The target is a DUF3368 domain-containing protein from Euryarchaeota.

Target sequence: MIVVSNTSPLIVLSNIGEFEILHRLFNKIIIPEGVAEEFGDSVPEWIEIRGVKNRILVDLLREKLHRGEAETIALAIELDADLVIIDDKAARNTAQSLGLRVTGTVGLILLAKRRGYYDEIKPVIEKLIKKGFRLSKEIIENILREAGEL

Starting binder: MILLIKLLASAGGNNKEDFKAGVKIFLKSKSPEERKEIAKELKKRKDGKFAPLVEIMLKELEKYQ

Backbone model:
Amino acid sequence: MIVVSNTSPLIVLSNIGEFEILHRLFNKIIIPEGVAEEFGDSVPEWIEIRGVKNRILVDLLREKLHRGEAETIALAIELDADLVIIDDKAARNTAQSLGLRVTGTVGLILLAKRRGYYDEIKPVIEKLIKKGFRLSKEIIENILREAGEL
Amino acid sequence: MILLIKLLASAGGNNKEDFKAGVKIFLKSKSPEERKEIAKELKKRKDGKFAPLVEIMLKELEKYQ
Repeated sequence: MIVVSNTSPLIVLSNIGEFEILHRLFNKIIIPEGVAEEFGDSVPEWIEIRGVKNRILVDLLREKLHRGEAETIALAIELDADLVIIDDKAARNTAQSLGLRVTGTVGLILLAKRRGYYDEIKPVIEKLIKKGFRLSKEIIENILREAGEL
Repeated sequence: MILLIKLLASAGGNNKEDFKAGVKIFLKSKSPEERKEIAKELKKRKDGKFAPLVEIMLKELEKYQ
């Protein structure tokens, strides 16, 4: 399974102390060099850093997207990735229009619940909100209902 | 812009000849309307970092005029 991640899921999961779910879910993920630079910290050995070969495609994508997002999408295409992890709406829409399978930080938490890595995700969602991740009350209720916790 | 992204992703190649071949294949599979949209996006980019590749792609599009 080839999984490519953007910067935001790494930062957000790190900030709430849930970074390890990426390892548990996927065993290995790949990030482009631009994402590694934006993240700013060293990564564990189970995260592979790769350069994007199609730099012209990155340049085109960067007209509307940040470097990490552009490199994530370009790298995912090059690798024929099974999953791309992106939080930004414009970047998600672009990736989906290109036929990529896309999830975000909340999607990862829900997947981790389904895989039995969380007994309850409500405390994890509360940490997201406390750290500034904006979720409406309606969205929070839908997330908890999907998890069977409402 | 999505069509141009798909073209650049699909054409690929590490050299000019592979890129040109990929462009030919991609454009052949498109409708006249889609080719027109690609040409429109390319004309916006004739005078920048994309210029060498834009010339190749526009030259291939001229074959459909």

Every structure and outcome we discuss comes from computed predictions of the interface, and none from measurement.

## Mutant 1: I25T and K49P

If I25T and K49P are introduced into the binder, binding is predicted to weaken sharply. The model can no longer place the binder reliably, so we have only the old contacts to go on. Binder Lys49, in a loop, rests against target Asp59, while Ile25, in helix 2, has no lasting target contact. Proline removes a positive charge and constrains the backbone, and threonine may support the fold less well than isoleucine. The starting design remains our best so far, the incumbent.

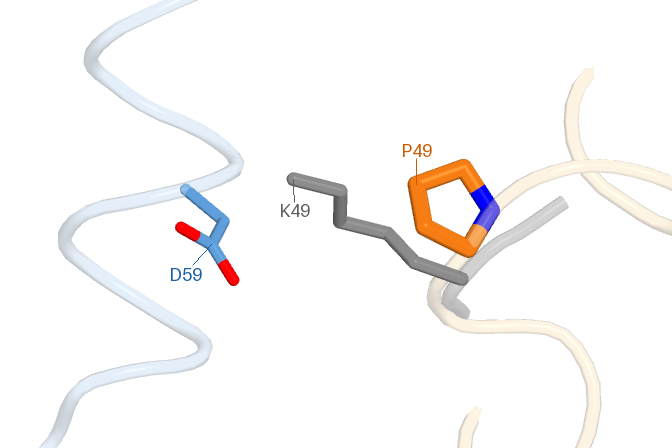
K49P, laid onto the earlier pose, is shown beside target Asp59, with the old side chain gray, the new one orange and target residues blue. Only one of the repeated predictions is pictured each time, with dashes for its possible hydrogen bonds; the description keeps to bonds found in a majority of the models.

## Mutant 2: I5L and A9S

Here I5L and A9S, both in helix 1, are predicted to keep binding about steady. Binder Leu5 retains isoleucine's contacts with target Leu57, Leu60 and Leu61, but both it and the neighboring Lys6 let go of target Leu98. Binder Ser9 meets target Ile77, as alanine did. These modest changes in shape and polarity seem tolerated together, and the incumbent stays.

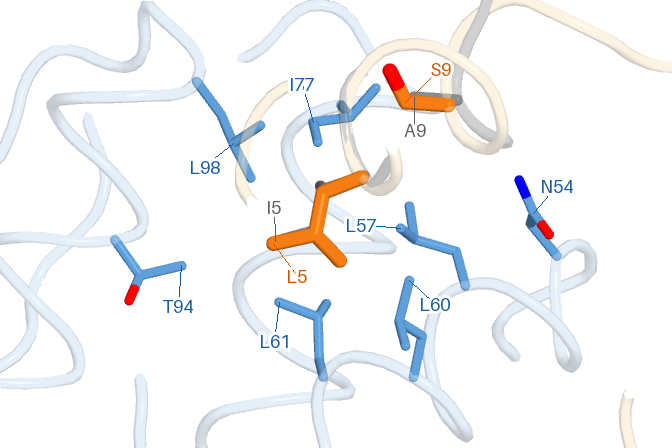
I5L and A9S are shown with target residues including Leu57, Leu60, Leu61, Ile77 and Leu98.

## Mutant 3: L4I and K6Y

With L4I and K6Y in place, predicted binding is much weaker than for the incumbent. Originally, binder Leu4 lies against target Leu60 and binder Lys6 against target Leu98, but the mutant has no dependable binding position. Isoleucine branches close to the backbone and tyrosine brings a rigid ring, so either might disturb how helix 1 sits. We keep neither.

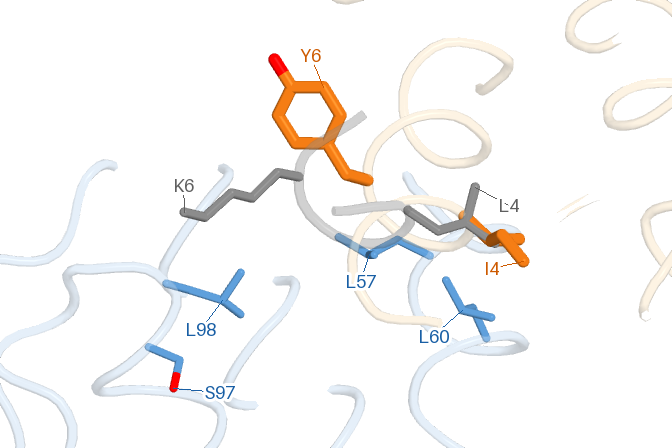
K6Y and L4I, laid onto the earlier pose, are shown with target Leu57, Leu60, Ser97 and Leu98.

## Mutant 4: L4Y and L53V

If we introduce L4Y and L53V, binding is expected to fall steeply. In the incumbent, binder Leu4 touches target Leu60, and binder Leu53, in helix 4, touches target Ile56. The mutant's placement is too uncertain to read contacts from. Tyrosine may fit poorly where leucine sat, and valine may be too short to reach its partner. Both are dropped.

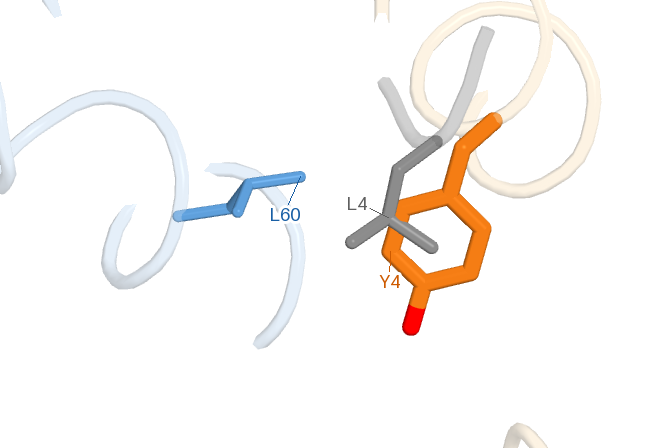
L4Y is shown with target Leu60.

## Mutant 5: R45H and F50K

Here R45H and F50K lower predicted binding by a wide margin. Binder Arg45, in helix 3, ordinarily leans on target Leu60 and forms a salt bridge with target Glu63. Binder Phe50, in helix 4, covers target Ile56, Asp59 and Leu60. Histidine is shorter than arginine and mostly neutral, while lysine puts a charge where a nonpolar ring was. Either could explain why no reliable complex emerges, and the incumbent stands.

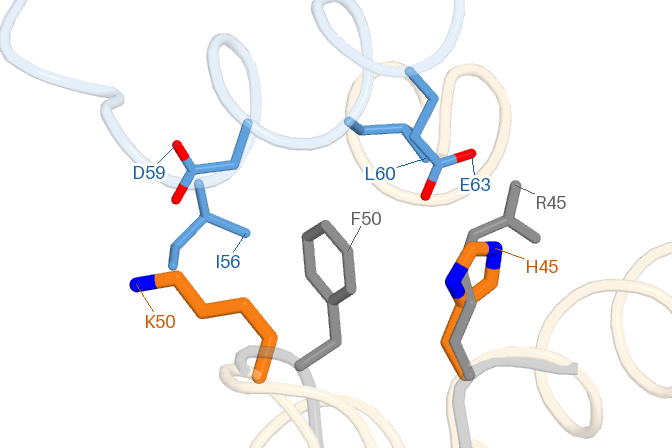
F50K and R45H, laid onto the earlier pose, are shown with target Ile56, Asp59, Leu60 and Glu63.

## Mutant 6: I5L and L42A

With I5L and L42A in place, predicted binding is stronger than for the incumbent. Binder Leu5 again touches target Leu57, Leu60 and Leu61, and binder positions 5 and 6 again lose target Leu98. This time, binder Leu8 also reaches target Leu57. Position 42, in helix 3, makes no stable target contact before or after. Since I5L brought no gain alongside A9S, the smaller Ala42 may help the helices settle, though neither replacement is tested alone. Both carry forward in the new incumbent.

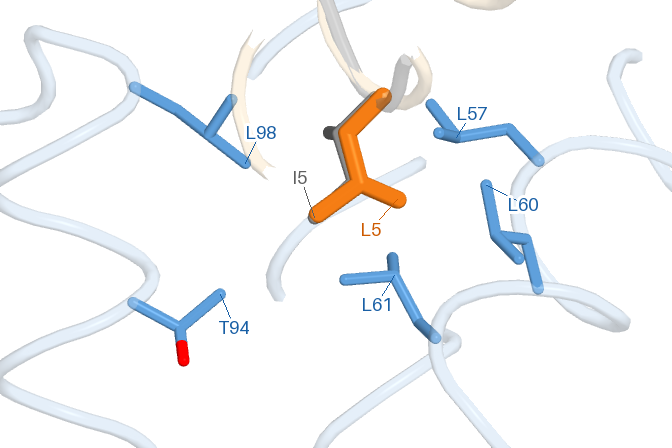
I5L is shown with target Leu57, Leu60, Leu61, Thr94 and Leu98.

## Mutant 7: L3Y and K44P

If L3Y and K44P enter the binder, modelled binding weakens greatly. Neither position holds on to the target in either design, yet binder Met1 loses target Lys64, binder Ile2 loses target Ser97, and binder Leu5 loses target Leu57. The effect is presumably indirect: proline could disrupt helix 3, or the larger tyrosine could shift helix 1. We discard the pair.

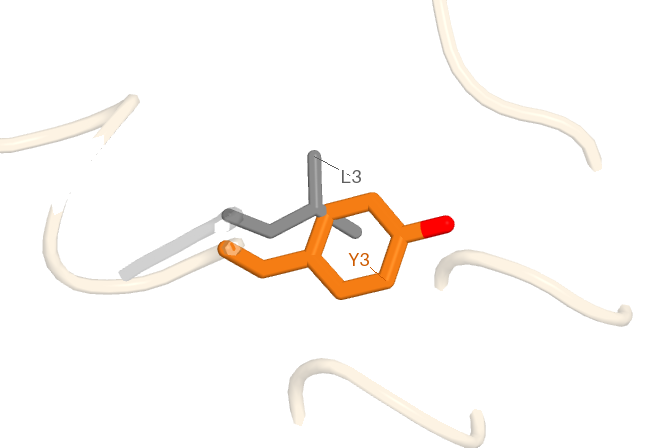
L3Y is shown, with no target residue near enough to be drawn.

## Mutant 8: L4V and L5W

Here L4V and L5W are predicted to lower binding severely. In the incumbent, both binder leucines touch target Leu60, and Leu5 also meets target Leu57 and Leu61. The model is unsure where the mutant sits. Valine shortens one side chain and tryptophan greatly enlarges the next, which suggests that being hydrophobic is not enough if the shape changes. The incumbent is unchanged.

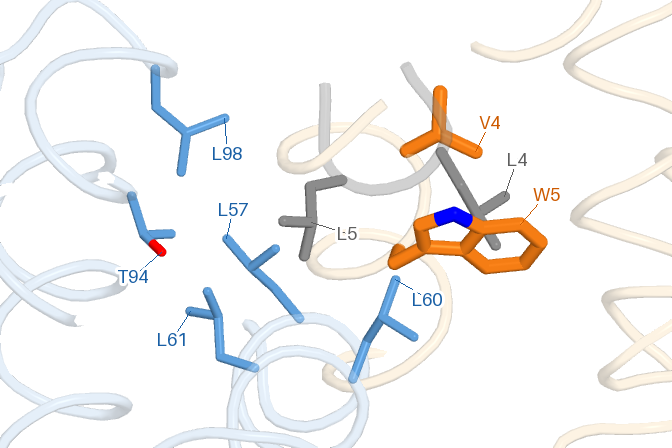
L5W and L4V, laid onto the earlier pose, are shown with target Leu57, Leu60, Leu61, Thr94 and Leu98.

## Mutant 9: L8F and N14E

With L8F and N14E in place, predicted binding is far stronger than for the incumbent. Binder Phe8, in helix 1, keeps the backbone hydrogen bond to target Asn54 and the contacts with target Ile56, Leu57 and Leu60. Around it, the partners change: binder Ala9 gains target Leu57 as Leu5 gives it up, and binder Phe19, in helix 2, takes over target Ile56 from Phe50.

The broad ring plausibly fills this nonpolar patch better. Binder Glu14, like the asparagine before it, sits in a loop without a persistent target contact, but it may contribute indirectly. We carry both into the new incumbent.

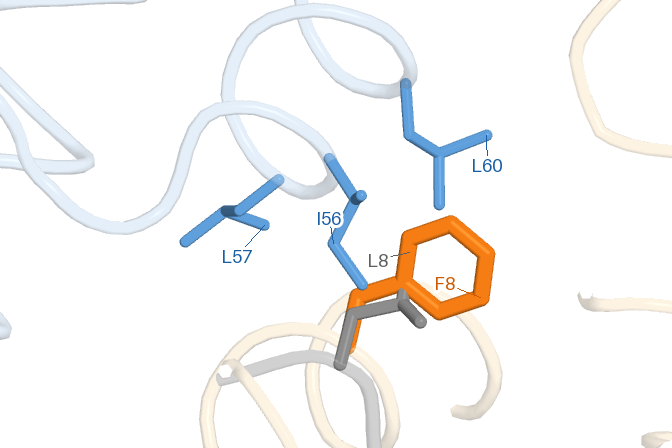
L8F is shown with target Ile56, Leu57 and Leu60.

## Mutant 10: I2T and L5F

If I2T and L5F are introduced, binding is predicted to drop a long way. Binder Thr2, in helix 1, still meets target Ser97. Binder Phe5 keeps target Leu60 and Leu61 and adds Thr94 and Leu98, but binder Ala9 loses target Leu57. So a wider reach need not mean a better fit. The ring may nudge the helix aside, or threonine may offer too little nonpolar surface. Neither is kept.

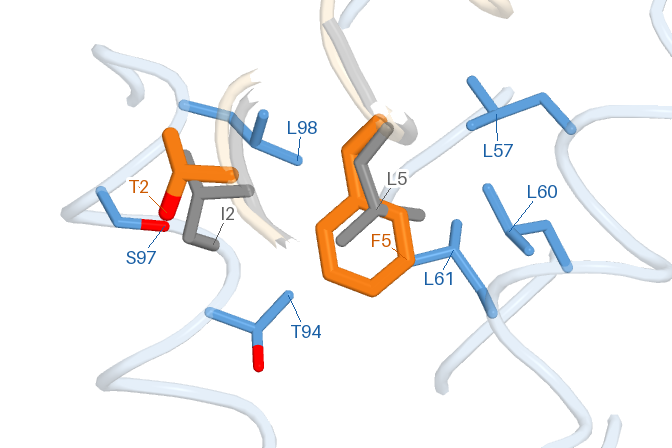
L5F and I2T are shown with target Leu57, Leu60, Leu61, Thr94, Ser97 and Leu98.

## Mutant 11: L5I and L53A

Here L5I and L53A lower predicted binding. Binder Ile5 keeps target Leu60 and Leu61 and, along with Lys6, recovers target Leu98. Binder Ala53, however, only grazes target Ile56, where leucine made proper contact. Binder Phe50 returns to target Ile56 as Phe19 leaves it, and binder Phe8 and Ala9 both lose target Leu57. The interface appears to slip back toward its starting arrangement, so we stay with the incumbent.

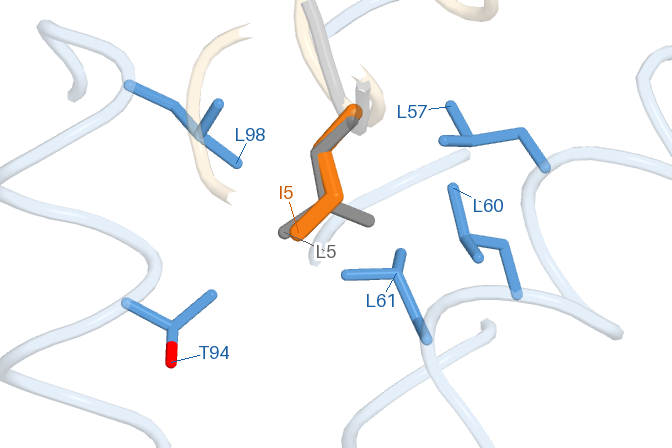
L5I is shown with target Leu57, Leu60, Leu61, Thr94 and Leu98.

## Mutant 12: K6Q and K49R

With K6Q and K49R in place, binding is expected to be much weaker than for the incumbent. Binder Gln6 just brushes target Ser97 and Leu98, as lysine did. Binder Arg49 stays against target Asp59 and adds a salt bridge to it, while binder Phe19 loses target Ile56. These contacts do not readily explain so large a decline, and both replacements are set aside.

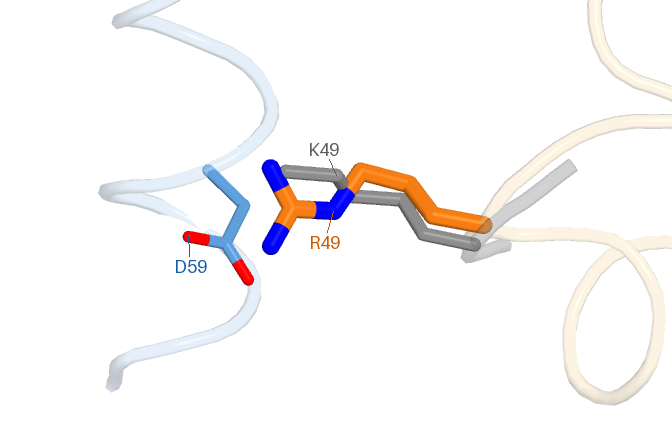
K49R is shown with target Asp59.

## Mutant 13: M1Q and F8L

If we make M1Q and F8L, predicted binding weakens substantially. Binder Met1, in the opening loop, lies against target Leu60 and Lys64, which the polar glutamine hardly reaches. Binder Leu8 keeps all of phenylalanine's partners. Binder Ile2 regains target Leu98 and Phe50 regains target Ile56, but binder Ala9 loses target Leu57 and Phe19 loses target Ile56. That fits a role for Phe8 in organizing its neighbors, although losing methionine could also account for the drop. The incumbent holds.

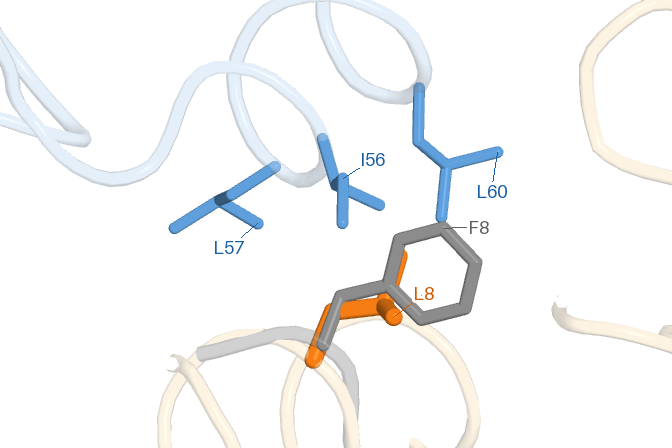
F8L is shown with target Ile56, Leu57 and Leu60.

## Mutant 14: I2L and L5E

Here I2L and L5E are computed to reduce binding drastically. Binder Ile2 previously met target Ser97, and binder Leu5 met target Leu60 and Leu61, but now no trustworthy placement is found. Burying glutamate's charge against leucines should be costly, which makes it the likelier cause, though the milder change at position 2 may matter too. We retain neither.

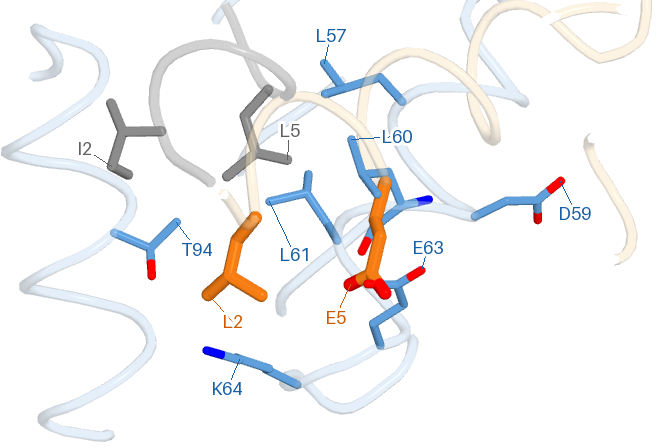
L5E and I2L, laid onto the earlier pose, are shown with target residues including Leu57, Leu60, Leu61 and Thr94.

## Mutant 15: M1F and R45E

With M1F and R45E in place, modelled binding is far weaker than for the incumbent. Binder Phe1 preserves the contacts with target Leu60 and Lys64. Binder Glu45, though, sets a negative charge near target Glu63, where arginine had formed a salt bridge, and repulsion probably contributes. Binder Phe8 and Ala9 also lose target Leu57, and Phe50 replaces Phe19 at target Ile56. The pair goes no further.

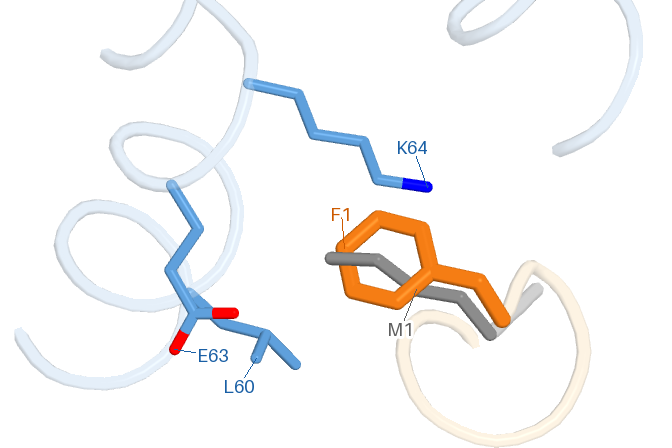
M1F is shown with target Leu60, Glu63 and Lys64.

## Mutant 16: I2M and F19Q

If I2M and F19Q are introduced, binding is predicted to weaken greatly. Binder Met2 keeps target Ser97 and extends to Leu98. Meanwhile, binder Gln19 gives up the contact with target Ile56, and binder Ala9 loses target Leu57. Removing the ring may cost both nonpolar cover and support within the binder, though methionine could share the blame. The incumbent stays.

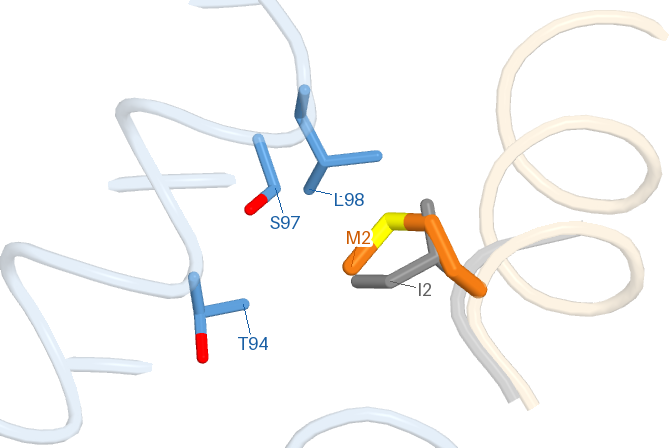
I2M is shown with target Thr94, Ser97 and Leu98.

## What the target wants

The best design is mutant 9, which carries I5L, L8F, N14E and L42A. It is predicted to bind far better than the start, with a confidently modelled interface.

Final binder: MILLLKLFASAGGENKEDFKAGVKIFLKSKSPEERKEIAKEAKKRKDGKFAPLVEIMLKELEKYQ

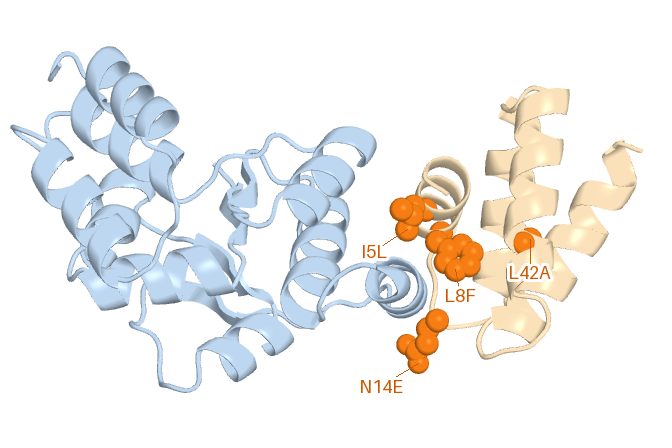
The whole final complex is shown with the target pale blue, the binder pale orange and side chains that differ from the start as orange spheres.

The predictions favor a snug nonpolar cover over target Ile56, Leu57, Leu60 and Leu61. Binder helix 1 supplies much of it through leucines at 4 and 5, phenylalanine at 8, whose backbone hydrogen-bonds to target Asn54, and a small residue at 9 facing target Leu57 and Ile77. Binder Met1, Phe19, Phe50 and Leu53 complete the cover, with Ile2 beside target Ser97. At the acidic edge, the favored design has binder Arg45 paired with target Glu63 and binder Lys49 beside target Asp59. Binder Glu14 and Ala42 accompany the predicted gains without any steady target contact.

Because the replacements come in pairs, the warnings for individual positions are inferences. The predictions argue against large rings or a negative charge at binder position 5, an acid at 45, proline at 44 or 49, polar side chains at 1, 19 or 50, and smaller ones at 53. Reaching target Leu98 or adding a salt bridge to target Asp59 is no guarantee of a gain. What the predictions favor most is the arrangement in which binder Phe8 and Ala9 meet target Leu57 while binder Phe19 covers target Ile56.